The target is a blue (type 1) copper domain-containing protein from a Planctomycetota bacterium.

Target sequence: MRHSLTGTAMTLIALASTPSLADEFTVELSGLNFVYNGQTNGDIDLVIAPGDSVRWVWVSGSHNVVSGNPDDPDEGEEFFSGVPVPPPAEFLHTFEDAGDFPYHCEIHGGFGMVSTVKVRCPADFNQDLNVNTQDVLAFLNAWTAGEDSADFNSDGTVNTQDVLAFLNAWTSGC

Starting minibinder sequence: QRERKGGYDIRMRVEREGGKIRVRLVYREEGSSEVVEETKVSDDLQELPDFLAEELRGMPRKSQKRAYKEFERKYREVMRRQ

This is the structural model for those sequences.
Amino acid sequence: MRHSLTGTAMTLIALASTPSLADEFTVELSGLNFVYNGQTNGDIDLVIAPGDSVRWVWVSGSHNVVSGNPDDPDEGEEFFSGVPVPPPAEFLHTFEDAGDFPYHCEIHGGFGMVSTVKVRCPADFNQDLNVNTQDVLAFLNAWTAGEDSADFNSDGTVNTQDVLAFLNAWTSGC
Amino acid sequence: QRERKGGYDIRMRVEREGGKIRVRLVYREEGSSEVVEETKVSDDLQELPDFLAEELRGMPRKSQKRAYKEFERKYREVMRRQ
Repeated sequence: MRHSLTGTAMTLIALASTPSLADEFTVELSGLNFVYNGQTNGDIDLVIAPGDSVRWVWVSGSHNVVSGNPDDPDEGEEFFSGVPVPPPAEFLHTFEDAGDFPYHCEIHGGFGMVSTVKVRCPADFNQDLNVNTQDVLAFLNAWTAGEDSADFNSDGTVNTQDVLAFLNAWTSGC
Repeated sequence: QRERKGGYDIRMRVEREGGKIRVRLVYREEGSSEVVEETKVSDDLQELPDFLAEELRGMPRKSQKRAYKEFERKYREVMRRQ
């Protein structure tokens, strides 16, 4: 099961003062469902940044993970976990580019086992796949209102450190 | 013209059986005289596809995918009739 190139961890352990290199998100395969954060299939709202990974973990039933929508001519070309298997199994994929990445199970896709990973640059605050001045306006509106979404550095408070963190990410683009 | 040499011949019947669904799977490797026949009766849409996955394991992906699509089509036909 293990694909060492996709499973190779970034060497982050010695750099205490550097930002985290990448995050990993777990999606479970159970019954007829992809499951994430209590949500299933098309209701899953999974937004990650370029460089982040998704780990699919088989809980019950025979499944696979196939990029694209069922029967797309290019299905499985972006990522493909192999022919369907029962648990235990895991599949790890790292998303390098922003975009929407639909996926499905070949067995259960026709019965609704489909979902999407949304990959967005951190400074794409309005999640429209563009990093531009609309994102600055959206961030500043949320920040001025004290909304939790404006806690850009995730330190639990909304303050000027979040503005600096956002602008730094925004000038980097993606 | 024969794009499926070395594949599998797979036949499937999906029928209502009381309150449940009967799936009868019959298959053989092309060129072989040996036929495998397996049946599953269930009202659970998880158990029926899992039965197929178990029986089809080891076949080429295209053969498995075709069988899953045939199951979906026939299952929907059975559910429409009742």

All structures and all gains or losses in binding below were computed, and none was checked by experiment.

The first mutant, Glu3Asn, was predicted to be harmless, ranking about level with the starting design. Position 3 lay in a binder loop, where neither the acid nor the neutral amide made lasting contact with the target. The starting design remained the incumbent, the best so far.

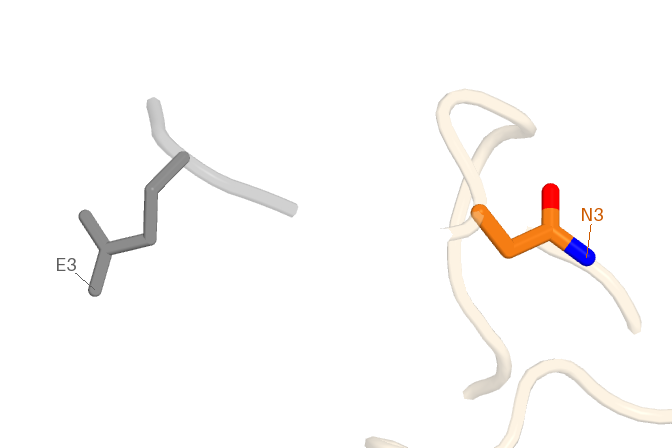
Glu3Asn, with the old binder overlaid on the new pose and no target residue near enough to draw; close-ups show old side chains in gray, new ones in orange and target residues in blue. These views use one predicted model apiece and draw its polar contacts as dashes; the text goes by what most predictions agree on, which may be fewer bonds.

Arg57Ile with Arg61Trp made predicted binding much weaker, and the pair was dropped. Arg57, in a binder loop, had rested against the target's Pro86. Arg61, in helix 2, had lain against target Phe80 and Val83 while forming a salt bridge with Glu106. Arginine can serve such mixed surroundings with its hydrocarbon stem and charged tip, whereas both replacements are uncharged and hydrophobic. The mutant could not be placed reliably on the target, and the blame could not be divided between the mutations.

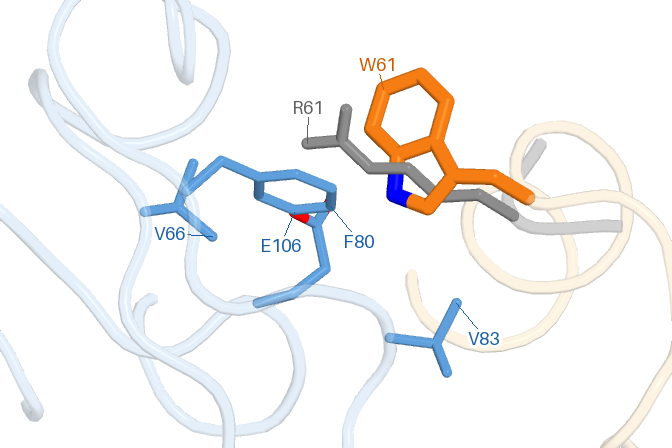
Arg61Trp with target residues Val66, Phe80, Val83 and Glu106.

Combining Tyr68Phe and Glu72Tyr also ranked far below the incumbent. Both positions lay in helix 2, where Tyr68 had touched the target's Pro84 and Ile107, and Glu72 its Gly110 and Phe111. One mutation removed a hydroxyl and the other replaced a flexible acid with a bulky ring, but no dependable model of the complex emerged to show which mattered.

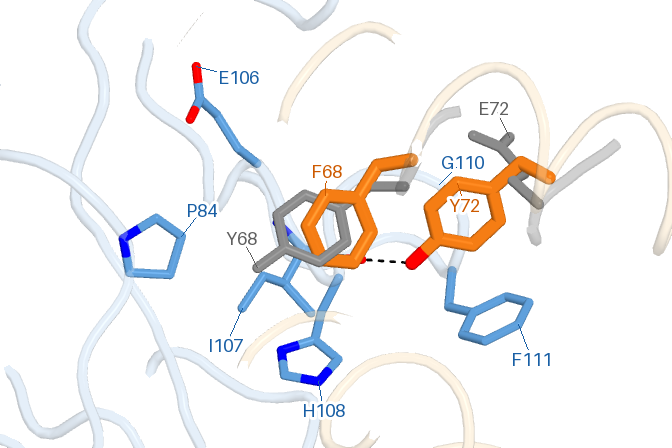
Glu72Tyr and Tyr68Phe with target residues Pro84, Glu106, Ile107, His108, Gly110 and Phe111.

With Glu72Tyr alone, predicted affinity again decreased sharply, and the binding mode was uncertain. This mutation was therefore enough to cause a large loss, leaving the effect of Tyr68Phe unknown. A ring beside the target's Phe111 might seem attractive, but it may have fitted poorly where glutamate had lain against Gly110.

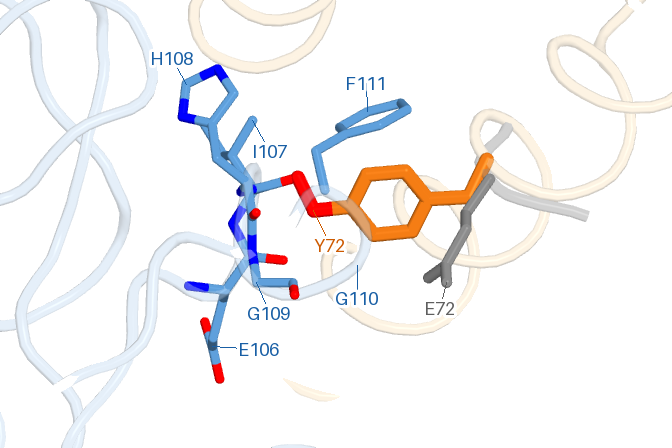
Glu72Tyr with the target stretch from Glu106 to Phe111.

Glu72Ser was predicted to be harmful and was not kept. Serine still touched the target's Phe111 but no longer Gly110, and binder Asp50 lost contact with target Gly61. The short side chain probably could not cover the surface that glutamate had.

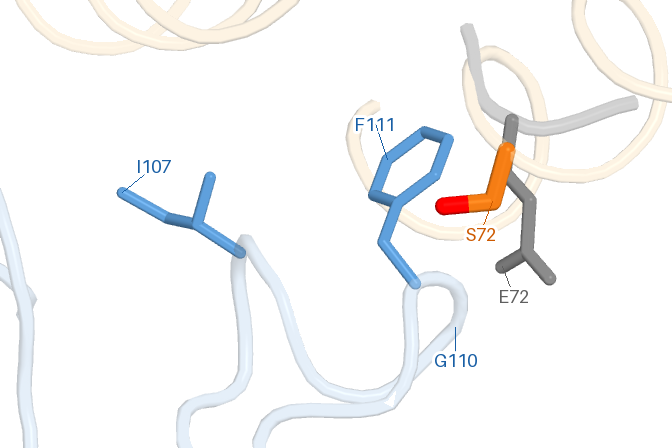
Glu72Ser with target residues Ile107, Gly110 and Phe111.

The double mutant Asp50Gln and Gln64Tyr ranked lower than the incumbent. In helix 1, Asp50 had touched the target's Gly61 and hydrogen-bonded to the backbone of Ser62, while glutamine merely rested against Ser62. In helix 2, Tyr64 kept the glutamine's contact with target Val83, reached Pro84 and hydrogen-bonded to Glu106, but binder Arg61 lost its own contact with Val83. The losses may have outweighed the tyrosine's gains, although neither mutation was tested separately.

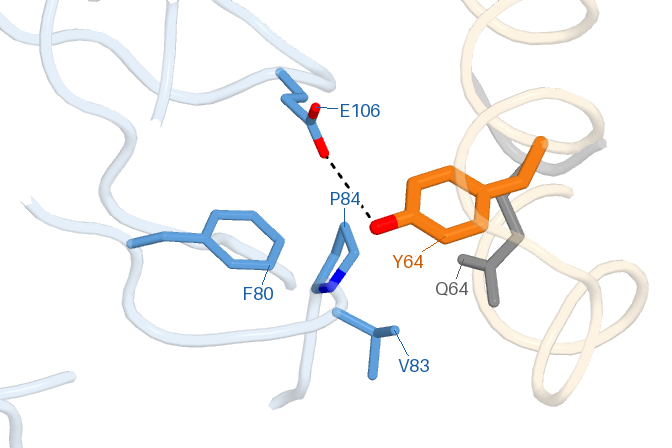
Gln64Tyr with target residues Phe80, Val83, Pro84 and Glu106.

Arg76Lys made predicted binding stronger, and this mutant became the incumbent. Lysine preserved this helix 2 position's positive charge and its hydrogen bond to the backbone of target Gly110, and it also settled against Phe111. Its slimmer end plausibly let the hydrocarbon chain approach the ring. Elsewhere, binder Gln46 gained a hydrogen bond to the backbone of target Gly61, while Asp50 lost contact with that glycine.

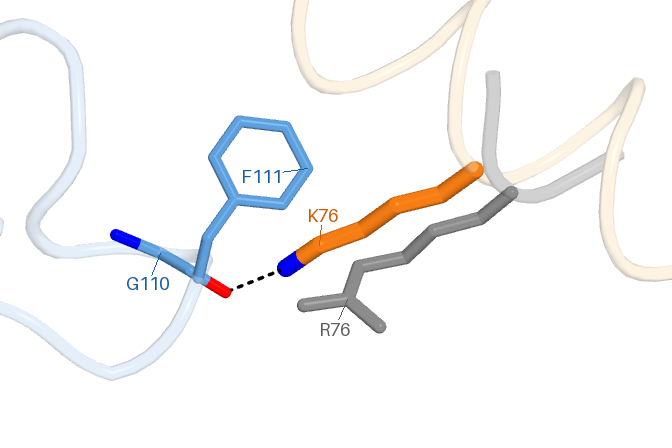
Arg76Lys with target residues Gly110 and Phe111.

Predicted affinity increased when Ile10Val and Lys65His were added, and both were carried forward. Position 10, in the binder's first strand, made no persistent target contact with either side chain. In helix 2, Lys65 had formed a salt bridge with the target's Glu75 and touched Glu106. Histidine gave up the bridge but stayed against Glu106 and hydrogen-bonded to it. Meanwhile, binder Gln46 lost hydrogen bonds to target Ser60 and Gly61, and Arg61 lost its salt bridge with Glu106. Histidine's location made it the likelier contributor, but the mutations were never separated, and these mixed contact changes did not clearly explain the gain.

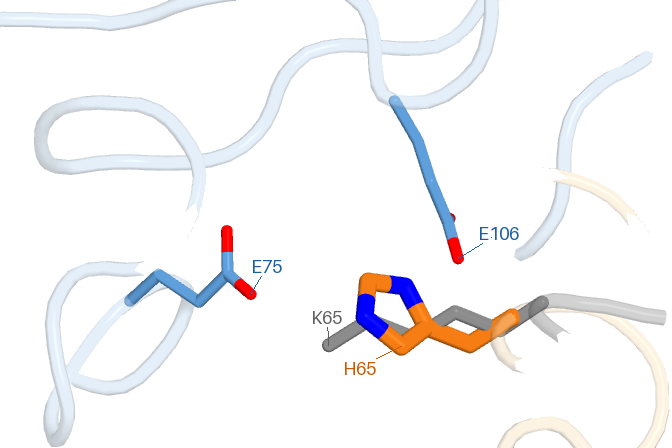
Lys65His with target residues Glu75 and Glu106.

Glu72Leu ranked far below this new incumbent, and the model gave no trustworthy placement for it. Glutamate had still been touching the target's Gly110 and Phe111. Leucine would ordinarily suit an aromatic neighbor, so the result suggested that hydrophobicity could not substitute for glutamate's shape or charge.

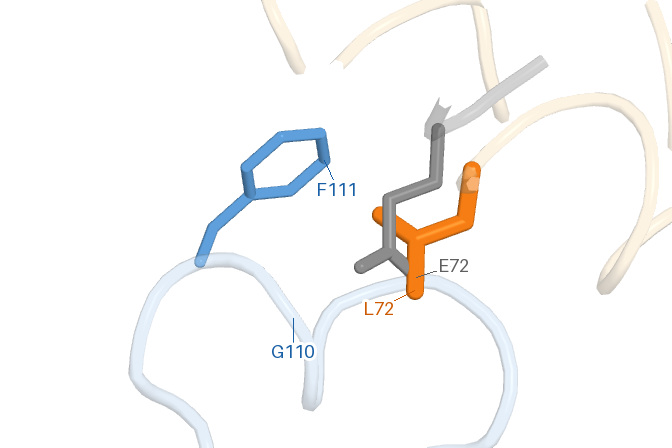
Glu72Leu with target residues Gly110 and Phe111.

For Glu72Asn, predicted binding was much weaker. Asparagine kept the contact with target Phe111 and hydrogen-bonded to the backbone of Ile107, but like serine it lost Gly110. Binder His65 gained a hydrogen bond to target Glu75, and Lys76 came to rest against Gly110. These additions evidently did not make up for replacing glutamate with a shorter, neutral residue.

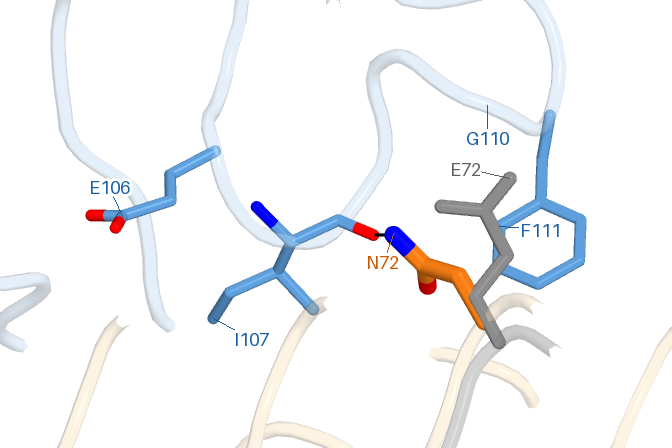
Glu72Asn with target residues Glu106, Ile107, Gly110 and Phe111.

Together, Leu45Tyr and Tyr68Phe were predicted to be very harmful. Leu45, in helix 1, had nestled against the target's Leu32 and Phe111, with its backbone hydrogen-bonded to His108, while Tyr68 had met Pro84 and Ile107. The mutant had no reliable docked structure. A larger ring at 45 might have crowded its hydrophobic neighbors, or the hydroxyl at 68 might have mattered, but the pair could not distinguish these possibilities.

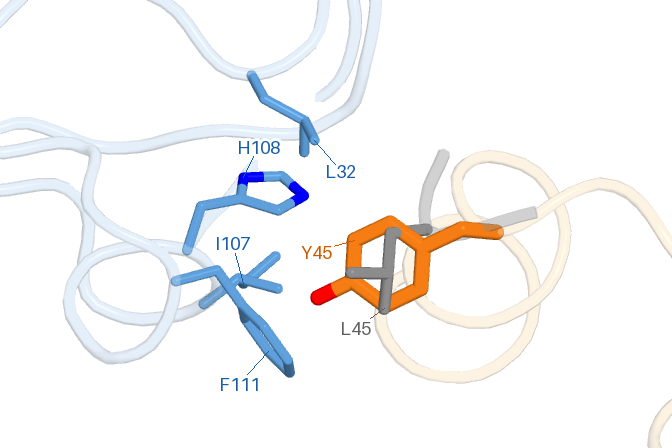
Leu45Tyr with target residues Leu32, Ile107, His108 and Phe111.

Arg61Tyr caused a large decrease in predicted affinity. Tyrosine retained arginine's contacts with the target's Phe80 and Val83, and it also touched and hydrogen-bonded to Glu106, so the contacts alone did not explain the drop. One possibility was that a flexible, positive side chain suited this acidic neighborhood better than a neutral ring, even without a steady salt bridge. That would also fit the earlier mutant containing Arg61Trp.

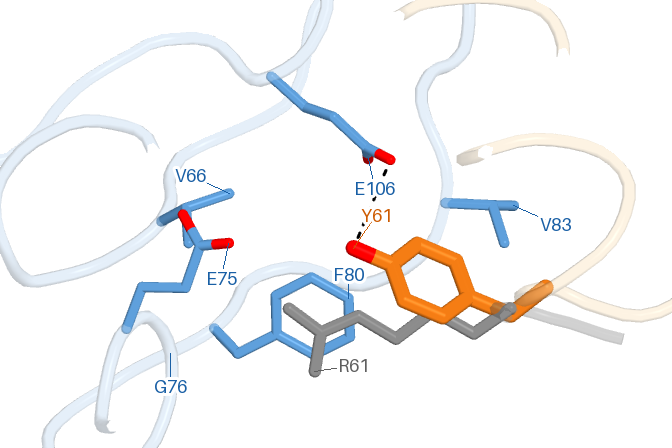
Arg61Tyr with target residues Val66, Glu75, Gly76, Phe80, Val83 and Glu106.

The Tyr68Ile mutant ranked much lower than the incumbent, and its position on the target was unresolved. Tyrosine had offered a broad, flat face to the target's Pro84 and Ile107. Isoleucine is shorter and branches close to the backbone, so it may have failed to fill the same space.

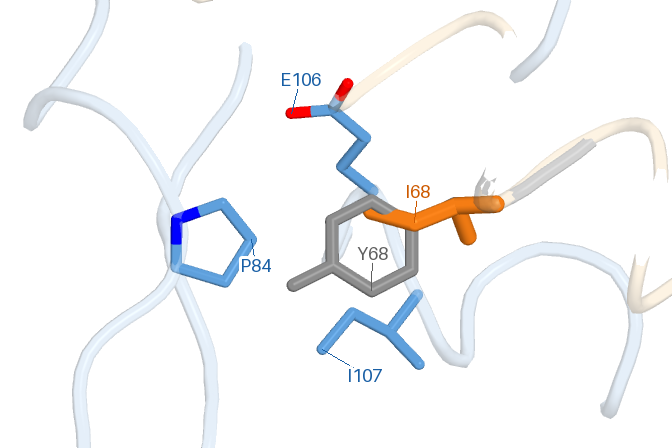
Tyr68Ile, overlaid on the earlier design's pose, with target residues Pro84, Glu106 and Ile107.

Glu72Arg greatly weakened predicted binding and yielded no convincing complex. Arginine offered length and flexibility for reaching the target's Gly110 and Phe111, but with a larger tip and the opposite charge. Reach alone was apparently insufficient.

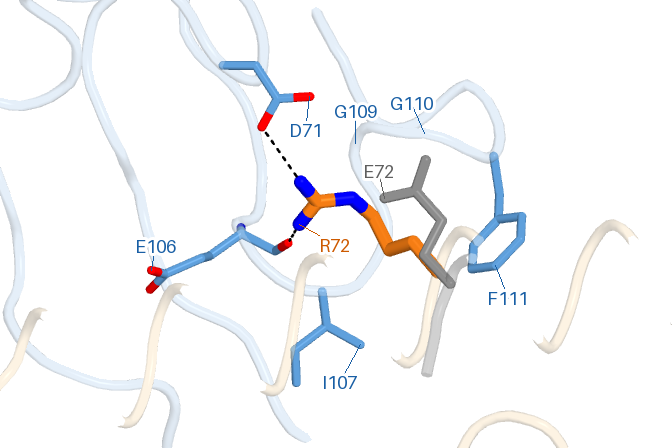
Glu72Arg with target residues Asp71, Glu106, Ile107, Gly109, Gly110 and Phe111.

Glu72Val was likewise predicted to be strongly harmful, despite a new salt bridge between binder Lys69 and target Glu75. Valine touched Phe111 but missed Gly110, as serine and asparagine had. Taken together, the replacements suggested that this site needed glutamate's particular combination of length, shape and charge, although no salt bridge from Glu72 to the target appeared.

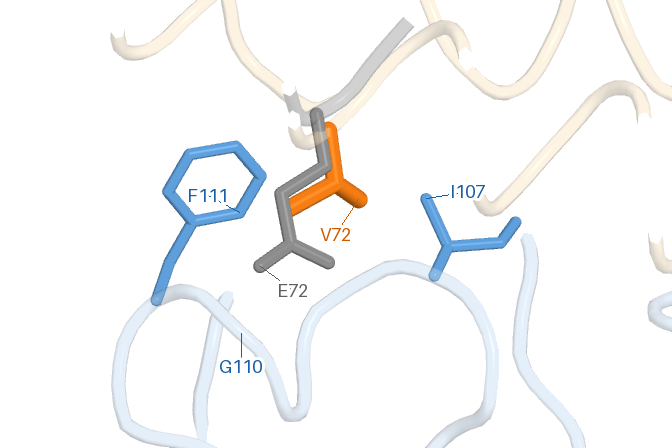
Glu72Val with target residues Ile107, Gly110 and Phe111.

Pro49Leu ranked higher and replaced the incumbent. Proline, in helix 1, had touched the target's Ile107 and His108, and leucine kept those contacts while extending to Phe111. Better hydrophobic coverage was a plausible cause, and removing a proline may also have eased the helix. The surroundings shifted too: binder Gln46 met target Leu32, and Arg57 touched Pro86 and hydrogen-bonded to Ser62. In exchange, binder Leu45 lost its contact with Leu32 and its backbone hydrogen bond to His108, and Asp50 lost its bond to the Ser62 backbone.

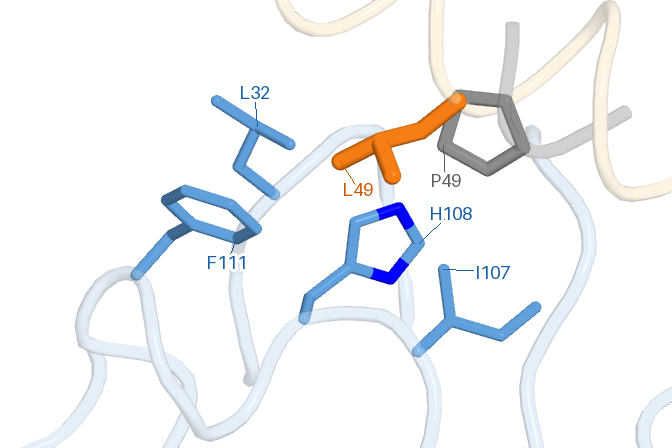
Pro49Leu with target residues Leu32, Ile107, His108 and Phe111.

That mutant was the best overall, carrying Ile10Val, Pro49Leu, Lys65His and Arg76Lys. It ranked far above the starting design, and its interface was predicted with confidence.

Final sequence: QRERKGGYDVRMRVEREGGKIRVRLVYREEGSSEVVEETKVSDDLQELLDFLAEELRGMPRKSQHRAYKEFERKYKEVMRRQ

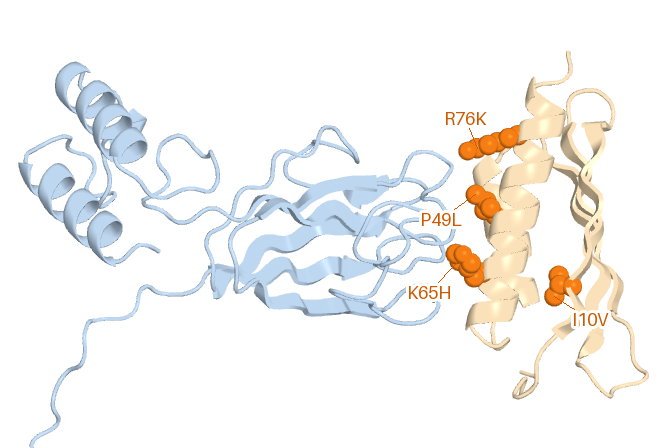
The final complex, with the target in pale blue, the binder in pale orange and the side chains that differ from the start as orange spheres.

The predictions favored a binder that closely covered the target loop containing Ile107, His108, Gly110 and Phe111. Binder Leu45, Leu49, Phe71 and Tyr75 supplied hydrophobic surface around Phe111, while Tyr68 lay against Ile107. Glutamate at 72 beat every alternative tried, and lysine at 76 combined contact with Phe111 and a hydrogen bond to the Gly110 backbone. Around the target's acids, the favored design used positive or hydrogen-bonding side chains: Arg61 lay against Phe80 and Val83 with its Glu106 salt bridge restored, His65 hydrogen-bonded to Glu106, and Lys69 paired with Asp71. Binder Gln46 added contact with target Gly31 and Leu32, as Arg57 did with Ser62 and Pro86. The predictions argued against replacing Glu72, putting an aromatic ring at 61 or shrinking Tyr68 to isoleucine, and they gave no reason to assume that an extra hydrogen bond would make a better design.